Tuning a helical minibinder against a transcriptional regulator

An acidic surface broken up by hydrophobic patches poses two chemical problems at once. A binder has to cover the greasy parts closely, yet it pays for any carboxylate it pulls out of water without offering a partner. The target here, a transcriptional regulator, presented such a surface across several helices and loops, and the binder was a 63-residue miniprotein with two helices. All structures and binding effects described here were predicted, and none were measured.

Target sequence: MKGATMQIRPIRCEADYKAMLAEVSALIDLDPDADSPEGERLEVLGLLVEAYEEKKFPIAAPTPIEAIRFCMEQGGLTVADMKPYIGSPNRVYEVLNGTRQLSLAMIRRLMTLGIPAEVLVGHEDPVHT

Starting binder sequence: NEALQLAYNELKFRLALHKKQKAEVAKDMGDPLNQILVEILKLRIRLAQRRVRQAKKRVERAQ

Folding the sequences together gives this model.
């Protein structure tokens, strides 16, 4: 018989959610190996918790500009350092103040800084394609 | 390693969201939704930190 942990199933209500949060928190504290049964359970429960949270407590994704500013702050990048990604300082300023749209080429280069593509494109104009 | 880089990028993104949400709490400390969002982001940071550790272990084992 496997352990006495809760069966994996969709979260239907707040009580299910709270129970899964408690188990996820305990599994994180245990920090099991990813290949162990506990590690596999933590991965799946984390996905279920995140799915419920996205439905019930949506967190606004950062705008592309907010994400770029944060990446610059965390990496200590100046406007000049952004030249390989965006271009001249004037162009960087225009992107940051919202007067210039990101081109596809800029987005591809910005992804090399670790900004997810969906942040750079998906929120800005959801069905405009 | 691509998986390790992806884990680091996720962690950085979660930290950014947490900083943004804490600033929203500072603007209106009485809004219970903002507090719930901060707690959600804290847990997601813990998961992202674990994913970085696990990705590092995979890189070490592949050597």
């Amino acid at each position: 018989m496997k352990g006495a942990t809760m069966q994996i199933r969709p979260i239907r209500c707040e009580a299910d959610y709270k129970a899964m949060l408690a188990e996820v928190s305990a599994l994180i504290d245990l920090d099991p190996d990813a290949d162990s049964p506990e590690g596999e359970r933590l991965e799946v429960l984390g996905l279920l918790v995140e799915a419920y949270e996205e439905k019930k407590f949506p967190i606004a994704a950062p705008t592309p500009i907010e994400a770029i500013r944060f990446c610059m702050e965390q990496g200590g990048l100046t406007v000049a350092d952004m030249k390989p990604y965006i271009g001249s300082p004037n162009r960087v300023y225009e992107v940051l103040n919202g007067t210039r749209q990101l081109s596809l080429a800029m987005i591809r280069r910005l992804m090399t800084l670790g900004i997810p593509a969906e942040v750079l494109v998906g929120h800005e104009d959801p069905v405009h394609t | 390693n691509e998986a390790l880089q992806l884990a680091y990028n996720e962690l950085k993104f979660r930290l950014a969201l947490h900083k943004k949400q804490k600033a929203e709490v500072a603007k209106d400390m009485g809004d219970p939704l903002n507090q719930i969002l901060v707690e959600i982001l804290k847990l997601r940071i813990r998961l992202a930190q674990r994913r970085v550790r696990q990705a590092k272990k995979r890189v070490e084992r592949a050597q």

Each variant was made from, and compared with, the best design so far, called the reference. At first this was the starting binder.

The first mutation, A16L, enlarged an alanine on the binder's first helix that rested against target Phe70. The predicted effect was negative. The variant could not be placed reliably on the target, so its contacts were unknown, but the space beside the aromatic ring may have been too tight for leucine.

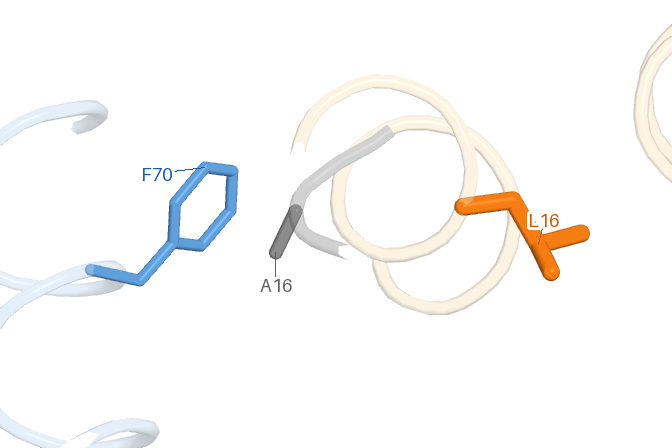
A16L near target Phe70, with the variant laid onto the reference pose, the old side chain in gray, the new one in orange and the target residue in blue. Only one of the repeated predictions is pictured each time, with dashes for its possible hydrogen bonds; some don't hold up in repeat predictions, and the text doesn't count them.

N1D put a negative charge on the binder's first residue, where asparagine had made no lasting contact with the target. Predicted affinity stayed about level, and the reference was retained. The aspartate found no steady partner either. Contacts appeared elsewhere, including a salt bridge from binder Arg14 to target Glu50, but brought no evident benefit.

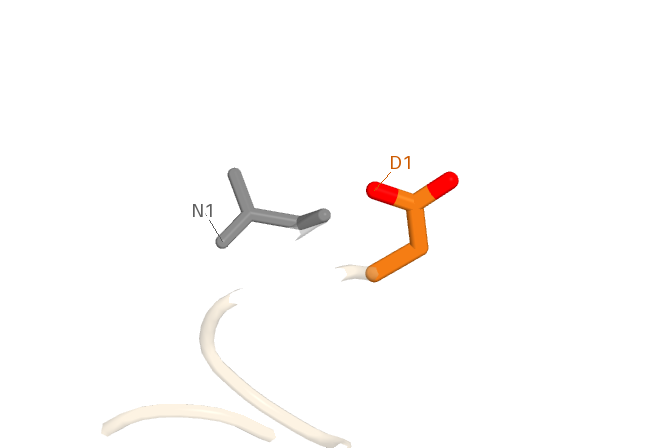
N1D, with no target residue near enough to be drawn.

L41R and L43W came together on the second helix, where Leu41 had touched target Ile59 and Leu43 had touched target Val24. Predicted binding was far weaker, and no dependable arrangement of the complex emerged. A charge beside isoleucine or a bulky indole beside valine could each have disrupted hydrophobic packing, but their effects could not be separated.

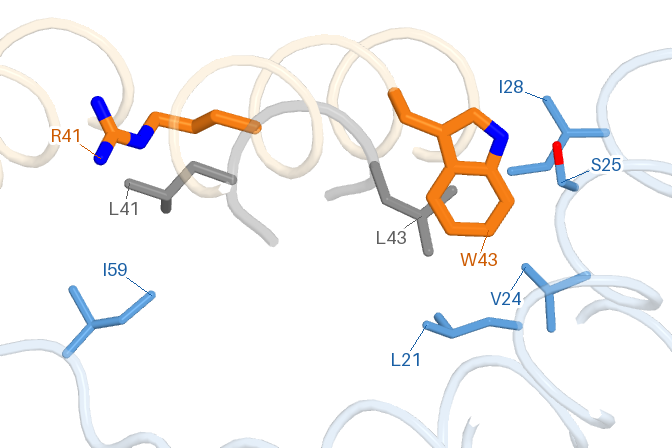
L41R and L43W laid onto the reference pose, with target Leu21, Val24, Ser25, Ile28 and Ile59.

R44T replaced the binder arginine that formed a salt bridge with target Glu53. This mutation was predicted to be damaging, and it left the binder's position uncertain. Threonine is short and neutral, so the loss of that charge pair was a plausible cause.

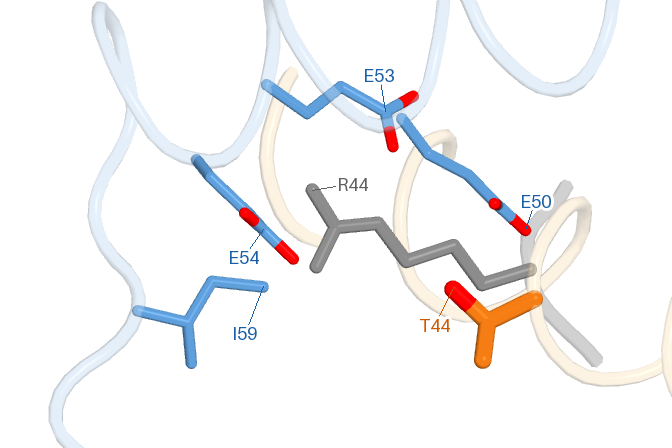
R44T with target Glu50, Glu53, Glu54 and Ile59.

The next variant combined L17V and I40Y. Binder Leu17 had lain against target Pro62, while Ile40, on the other helix, had nestled among target Glu53, Phe57 and Ile59. Predicted affinity fell, and the modelled complex was too uncertain to interpret. Valine may have lacked reach, or tyrosine may have crowded its neighbours.

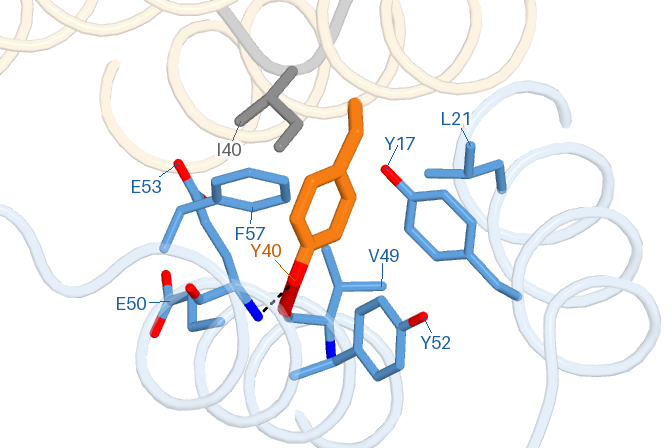
I40Y among target residues including Tyr17, Leu21, Glu53 and Phe57.

K19G was paired with R46K. Lys19, on the first helix, had only grazed target Glu73. Arg46, on the second, had a hydrogen bond to target Ser25, contact with Ile28 and a salt bridge to Asp29. The pair was predicted to be tolerated and was not carried forward. Gly19 just brushed target Phe70, Lys46 kept only the Ile28 contact, and binder Gln54 lost its hydrogen bond to the backbone of target Pro32. The arginine's polar contacts apparently added little overall.

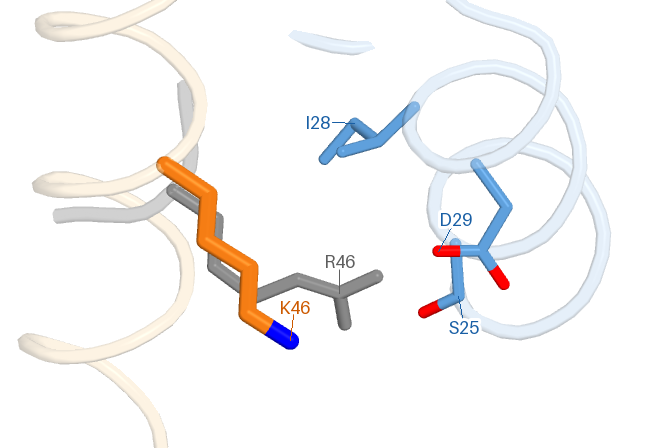
R46K with target Ser25, Ile28 and Asp29.

R46V exchanged the same arginine, the partner of target Ser25, Ile28 and Asp29, for a small nonpolar residue. Predicted binding was essentially unchanged, so the reference stood. Valine still leaned on Ile28. Binder Gln54 lost its hydrogen bonds to the target backbone, while binder Lys19 and Leu47 picked up target Phe70 and Leu42, respectively. As with lysine, covering Ile28 may have been enough here.

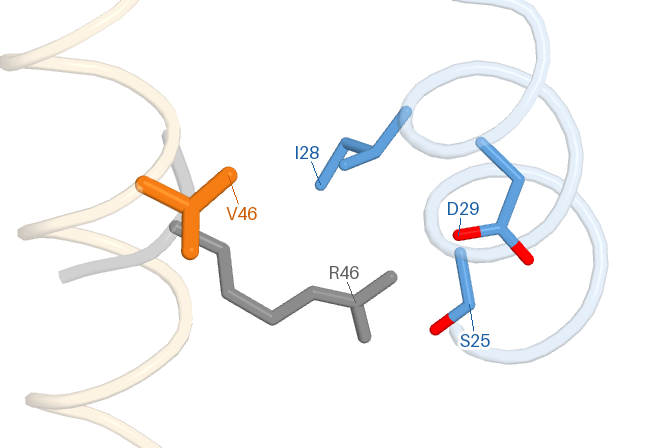
R46V with target Ser25, Ile28 and Asp29.

L15F placed a ring on the first helix, where leucine had made only glancing contact with target Phe70. The predicted effect was neutral, and the mutation was not kept. Phenylalanine also just skimmed Phe70, suggesting that this position lay too near the rim of the interface for extra bulk to matter.

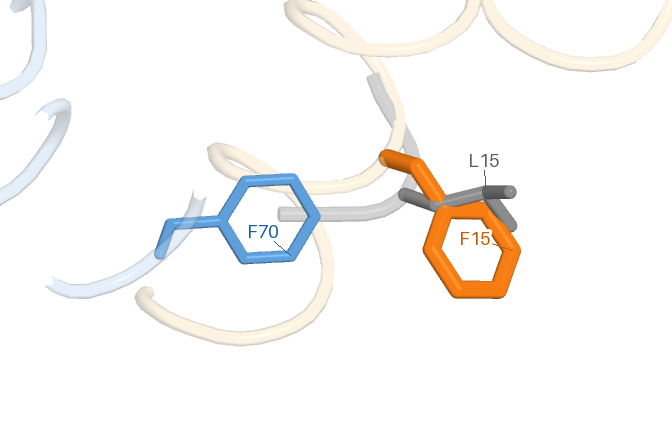
L15F with target Phe70.

L37Y changed a second-helix leucine that sat against target Phe57 and Ile59. It was predicted to be tolerated, without displacing the reference. Tyrosine met the same residues, so either side chain seemed able to supply the hydrophobic surface.

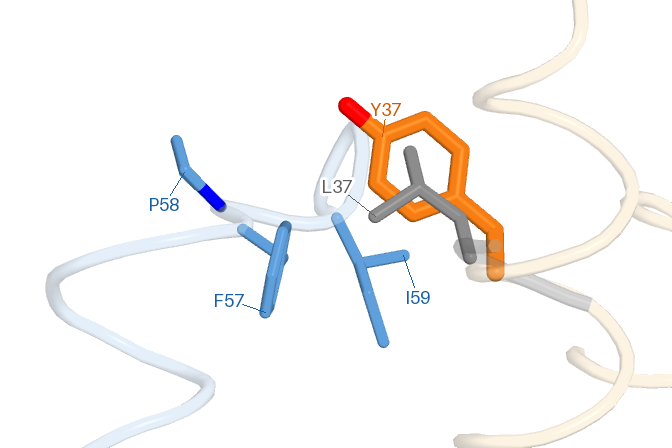
L37Y with target Phe57, Pro58 and Ile59.

F13Y added a hydroxyl to the first-helix ring that lay on target Pro62. Predicted affinity rose, and this variant became the reference. Tyr13 kept Pro62 and also reached target Val119. Nearby, binder Arg14 paired with target Glu50, Leu17 met target Ala61 and Lys19 met target Phe70, although binder Arg46 and Gln54 each gave up a hydrogen bond. No hydrogen bond to the target appeared for the hydroxyl itself, so the benefit may have come from better seating of the helix.

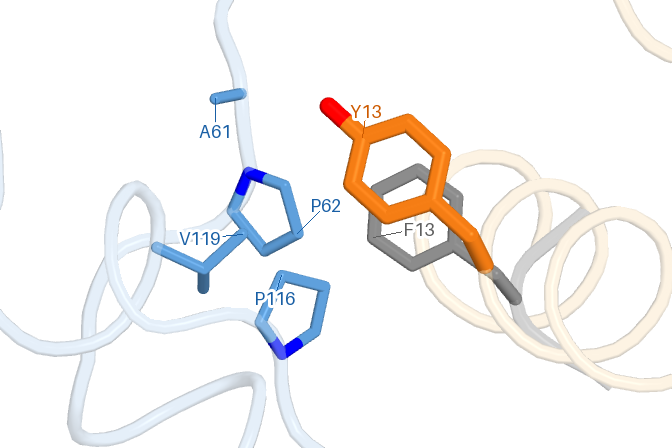
F13Y with target Ala61, Pro62, Pro116 and Val119.

L47F enlarged a second-helix leucine that touched target Ile28 and Leu42. The mutation was predicted to be advantageous and joined F13Y in the reference. Phenylalanine held both contacts and extended to target Val24 and Gly46. Glycine leaves a hollow on a helix surface, and the ring probably filled this part of the site more completely.

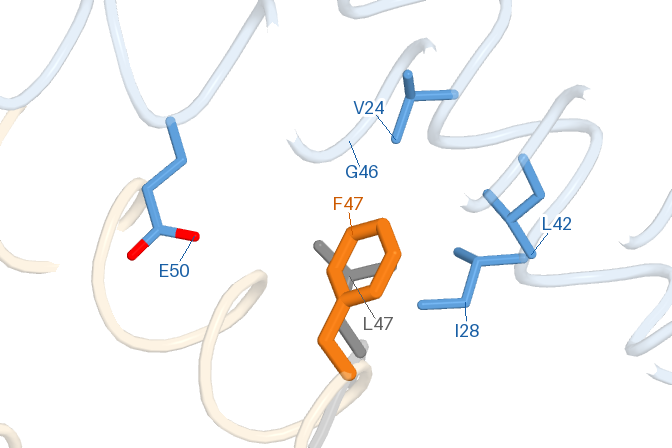
L47F with target Val24, Ile28, Leu42, Gly46 and Glu50.

K20N shortened a first-helix lysine that lay along target Glu66, formed a salt bridge with it and donated a hydrogen bond to the backbone of target Ala61. Predicted binding was weaker. Asparagine touched only target Phe70, and binder Leu17 lost Ala61. Giving up the lysine's reach and charge likely cost more than was recovered by a new salt bridge between binder Lys57 and target Asp33.

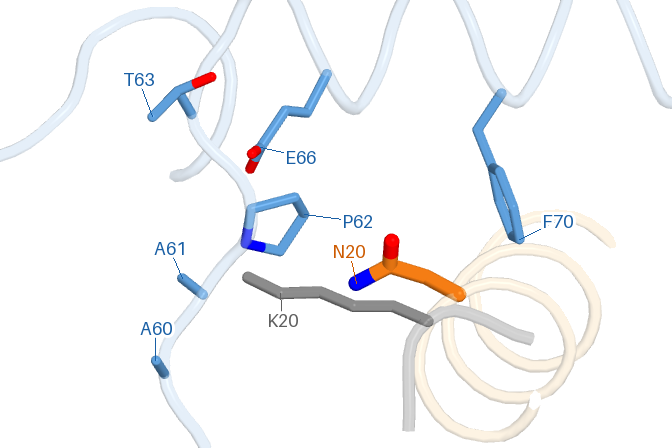
K20N among target residues including Ala61, Pro62, Glu66 and Phe70.

K19M altered the neighbouring lysine, which in this reference rested on target Phe70 and paired with Glu73. The predicted effect was negative. Methionine lay against target Ala61 and Pro62 instead, while binder Tyr13 lost Pro62 and Lys20 lost its bond to the Ala61 backbone. Since glycine had been tolerated here in an earlier pair, lost charge alone was an incomplete explanation. Methionine may have drawn the helix into a less favorable position.

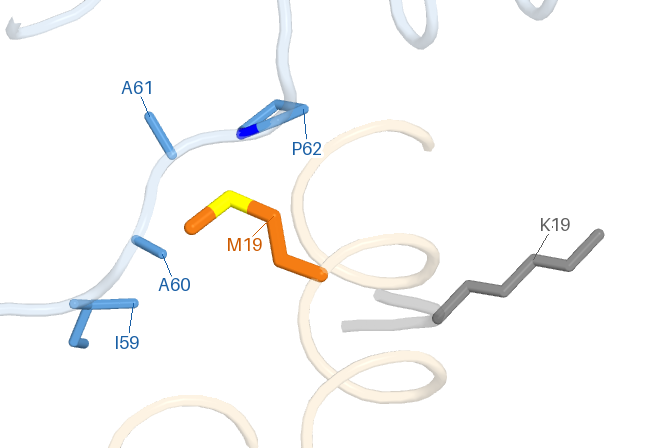
K19M with target Ile59, Ala60, Ala61 and Pro62, with the old binder laid onto the new pose.

F47L and R50Y were then made together on the second helix. Phe47 had covered target Val24, Ile28, Leu42 and Gly46. Arg50 had formed a salt bridge with target Asp31, bonded to the backbone of Pro32 and touched Leu42. Predicted affinity fell. Leu47 no longer reached Val24, and Tyr50 kept the backbone bond and lay against Asp31, Pro32 and Leu42 without the charge pair. Binder Arg14, Lys19 and Lys20 also lost contacts. The tyrosine's packing may have been too modest to offset these losses, though neither mutation could be blamed alone.

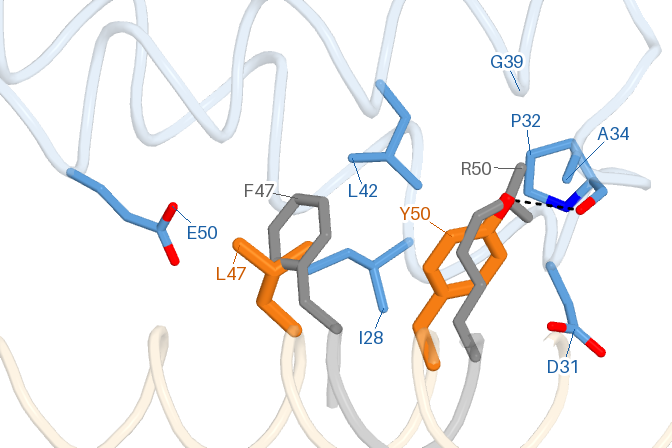
F47L and R50Y among target residues including Ile28, Asp31, Pro32 and Leu42.

L11A trimmed a first-helix leucine that had no persistent contact with the target. Predicted binding was stronger, and the mutation entered the reference alongside F13Y and L47F. Alanine had no steady partner either, so its own contacts did not explain the result. Elsewhere, binder Leu6 and Asn9 engaged target Thr112 and binder Glu10 met target Gly114, while Tyr13, Arg14 and Leu17 let go of target Pro62, Glu50 and Ala61, respectively. An indirect shift of the helix was one possible reason.

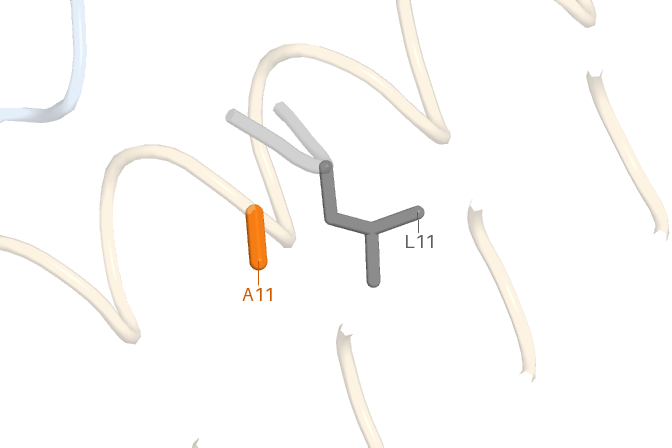
L11A, with no target residue near enough to be drawn.

On that background, F47L was combined with R50W. Binder Phe47 had again covered target Val24, Ile28, Leu42 and Gly46, and Arg50 had engaged target Asp31, Pro32 and Leu42. The predicted effect was positive, and both mutations were carried forward. Leu47 gave up Val24. Trp50 lost the salt bridge but kept the hydrogen bond to the Pro32 backbone and spread across target Asp31, Pro32, Ala34, Gly39 and Leu42. Binder Leu43 and Arg46 also gained contact with target Ser25.

An indole offers both a broad face and a hydrogen bond donor, and reaching Ala34 and Gly39 may have supplied what tyrosine had not. However, tryptophan was never tried alone, and the tyrosine variant had lacked L11A.

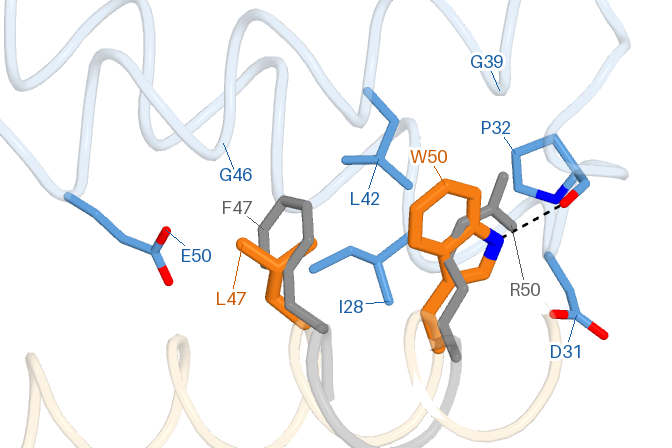
F47L and R50W among target residues including Ile28, Asp31, Pro32, Gly39 and Leu42.

R46F and Q54F put aromatic rings at two polar positions on the second helix. Arg46 had engaged target Ser25, Ile28 and Asp29, while Gln54 had bonded to the backbones of target Pro32 and Ala34 and touched Asp33. The pair was predicted to be damaging. Phe46 scarcely reached Ile28, Phe54 retained only packing against Ala34, and binder Leu43 and Trp50 lost contacts too. Neither ring could replace the hydrogen bonds, but R46V had shed similar bonds without penalty, so poor fit of the bulkier side chains may have mattered more.

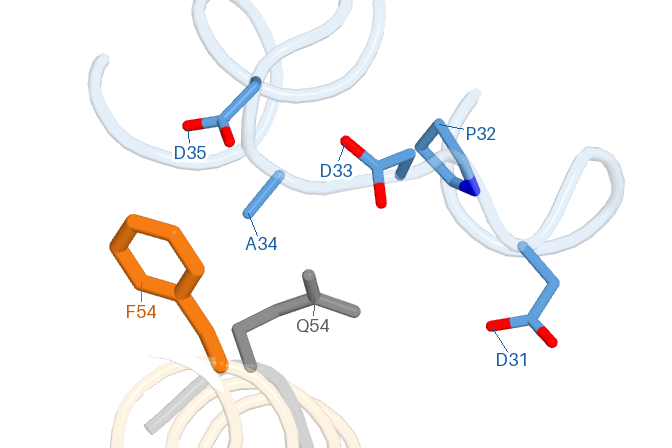
Q54F with target Asp31, Pro32, Asp33, Ala34 and Asp35.

The best design overall was the variant made with F47L and R50W. With position 47 back to leucine, it differed from the start by L11A, F13Y and R50W. Its predicted binding was far stronger than that of the starting binder, and its interface was modelled with confidence.

Final binder sequence: NEALQLAYNEAKYRLALHKKQKAEVAKDMGDPLNQILVEILKLRIRLAQWRVRQAKKRVERAQ

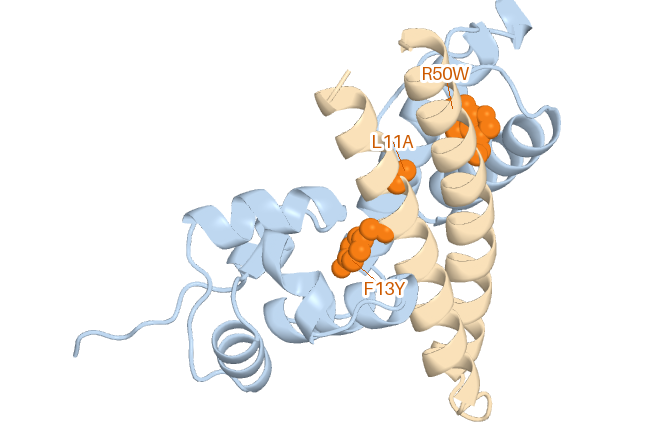
The whole final complex, with the target in pale blue, the binder in pale orange and the side chains that differ from the start as orange spheres.

On the binder's first helix, the predictions favored tyrosine at position 13, which in the final model lay among target Phe70, Cys71, Gly114, Ile115 and Pro116. They also favored a small residue at 16 against Phe70, lysine over methionine at 19, lysine over asparagine at 20, and alanine at 11, outside the contact surface.

On the second helix, they favored hydrophobic side chains at 37, 40 and 41 over target Phe57 and Ile59, and at 43 and 47 over the patch around target Val24, Ile28 and Leu42. Arginine suited position 44, opposite target Glu53. Phenylalanine was preferred at 47 alongside Arg50, but the best combination was Leu47 with Trp50, backed by Gln54 bonding to the backbone of the target's acidic loop. Positions 1, 15, 37 and 46 allowed some latitude.

The predictions argued against enlarging Ala16 or putting short neutral residues in place of Lys20 and Arg44. With the caveat that they were tried only as pairs, L17V with I40Y, F47L with R50Y, R46F with Q54F and, above all, L41R with L43W were also changes to avoid.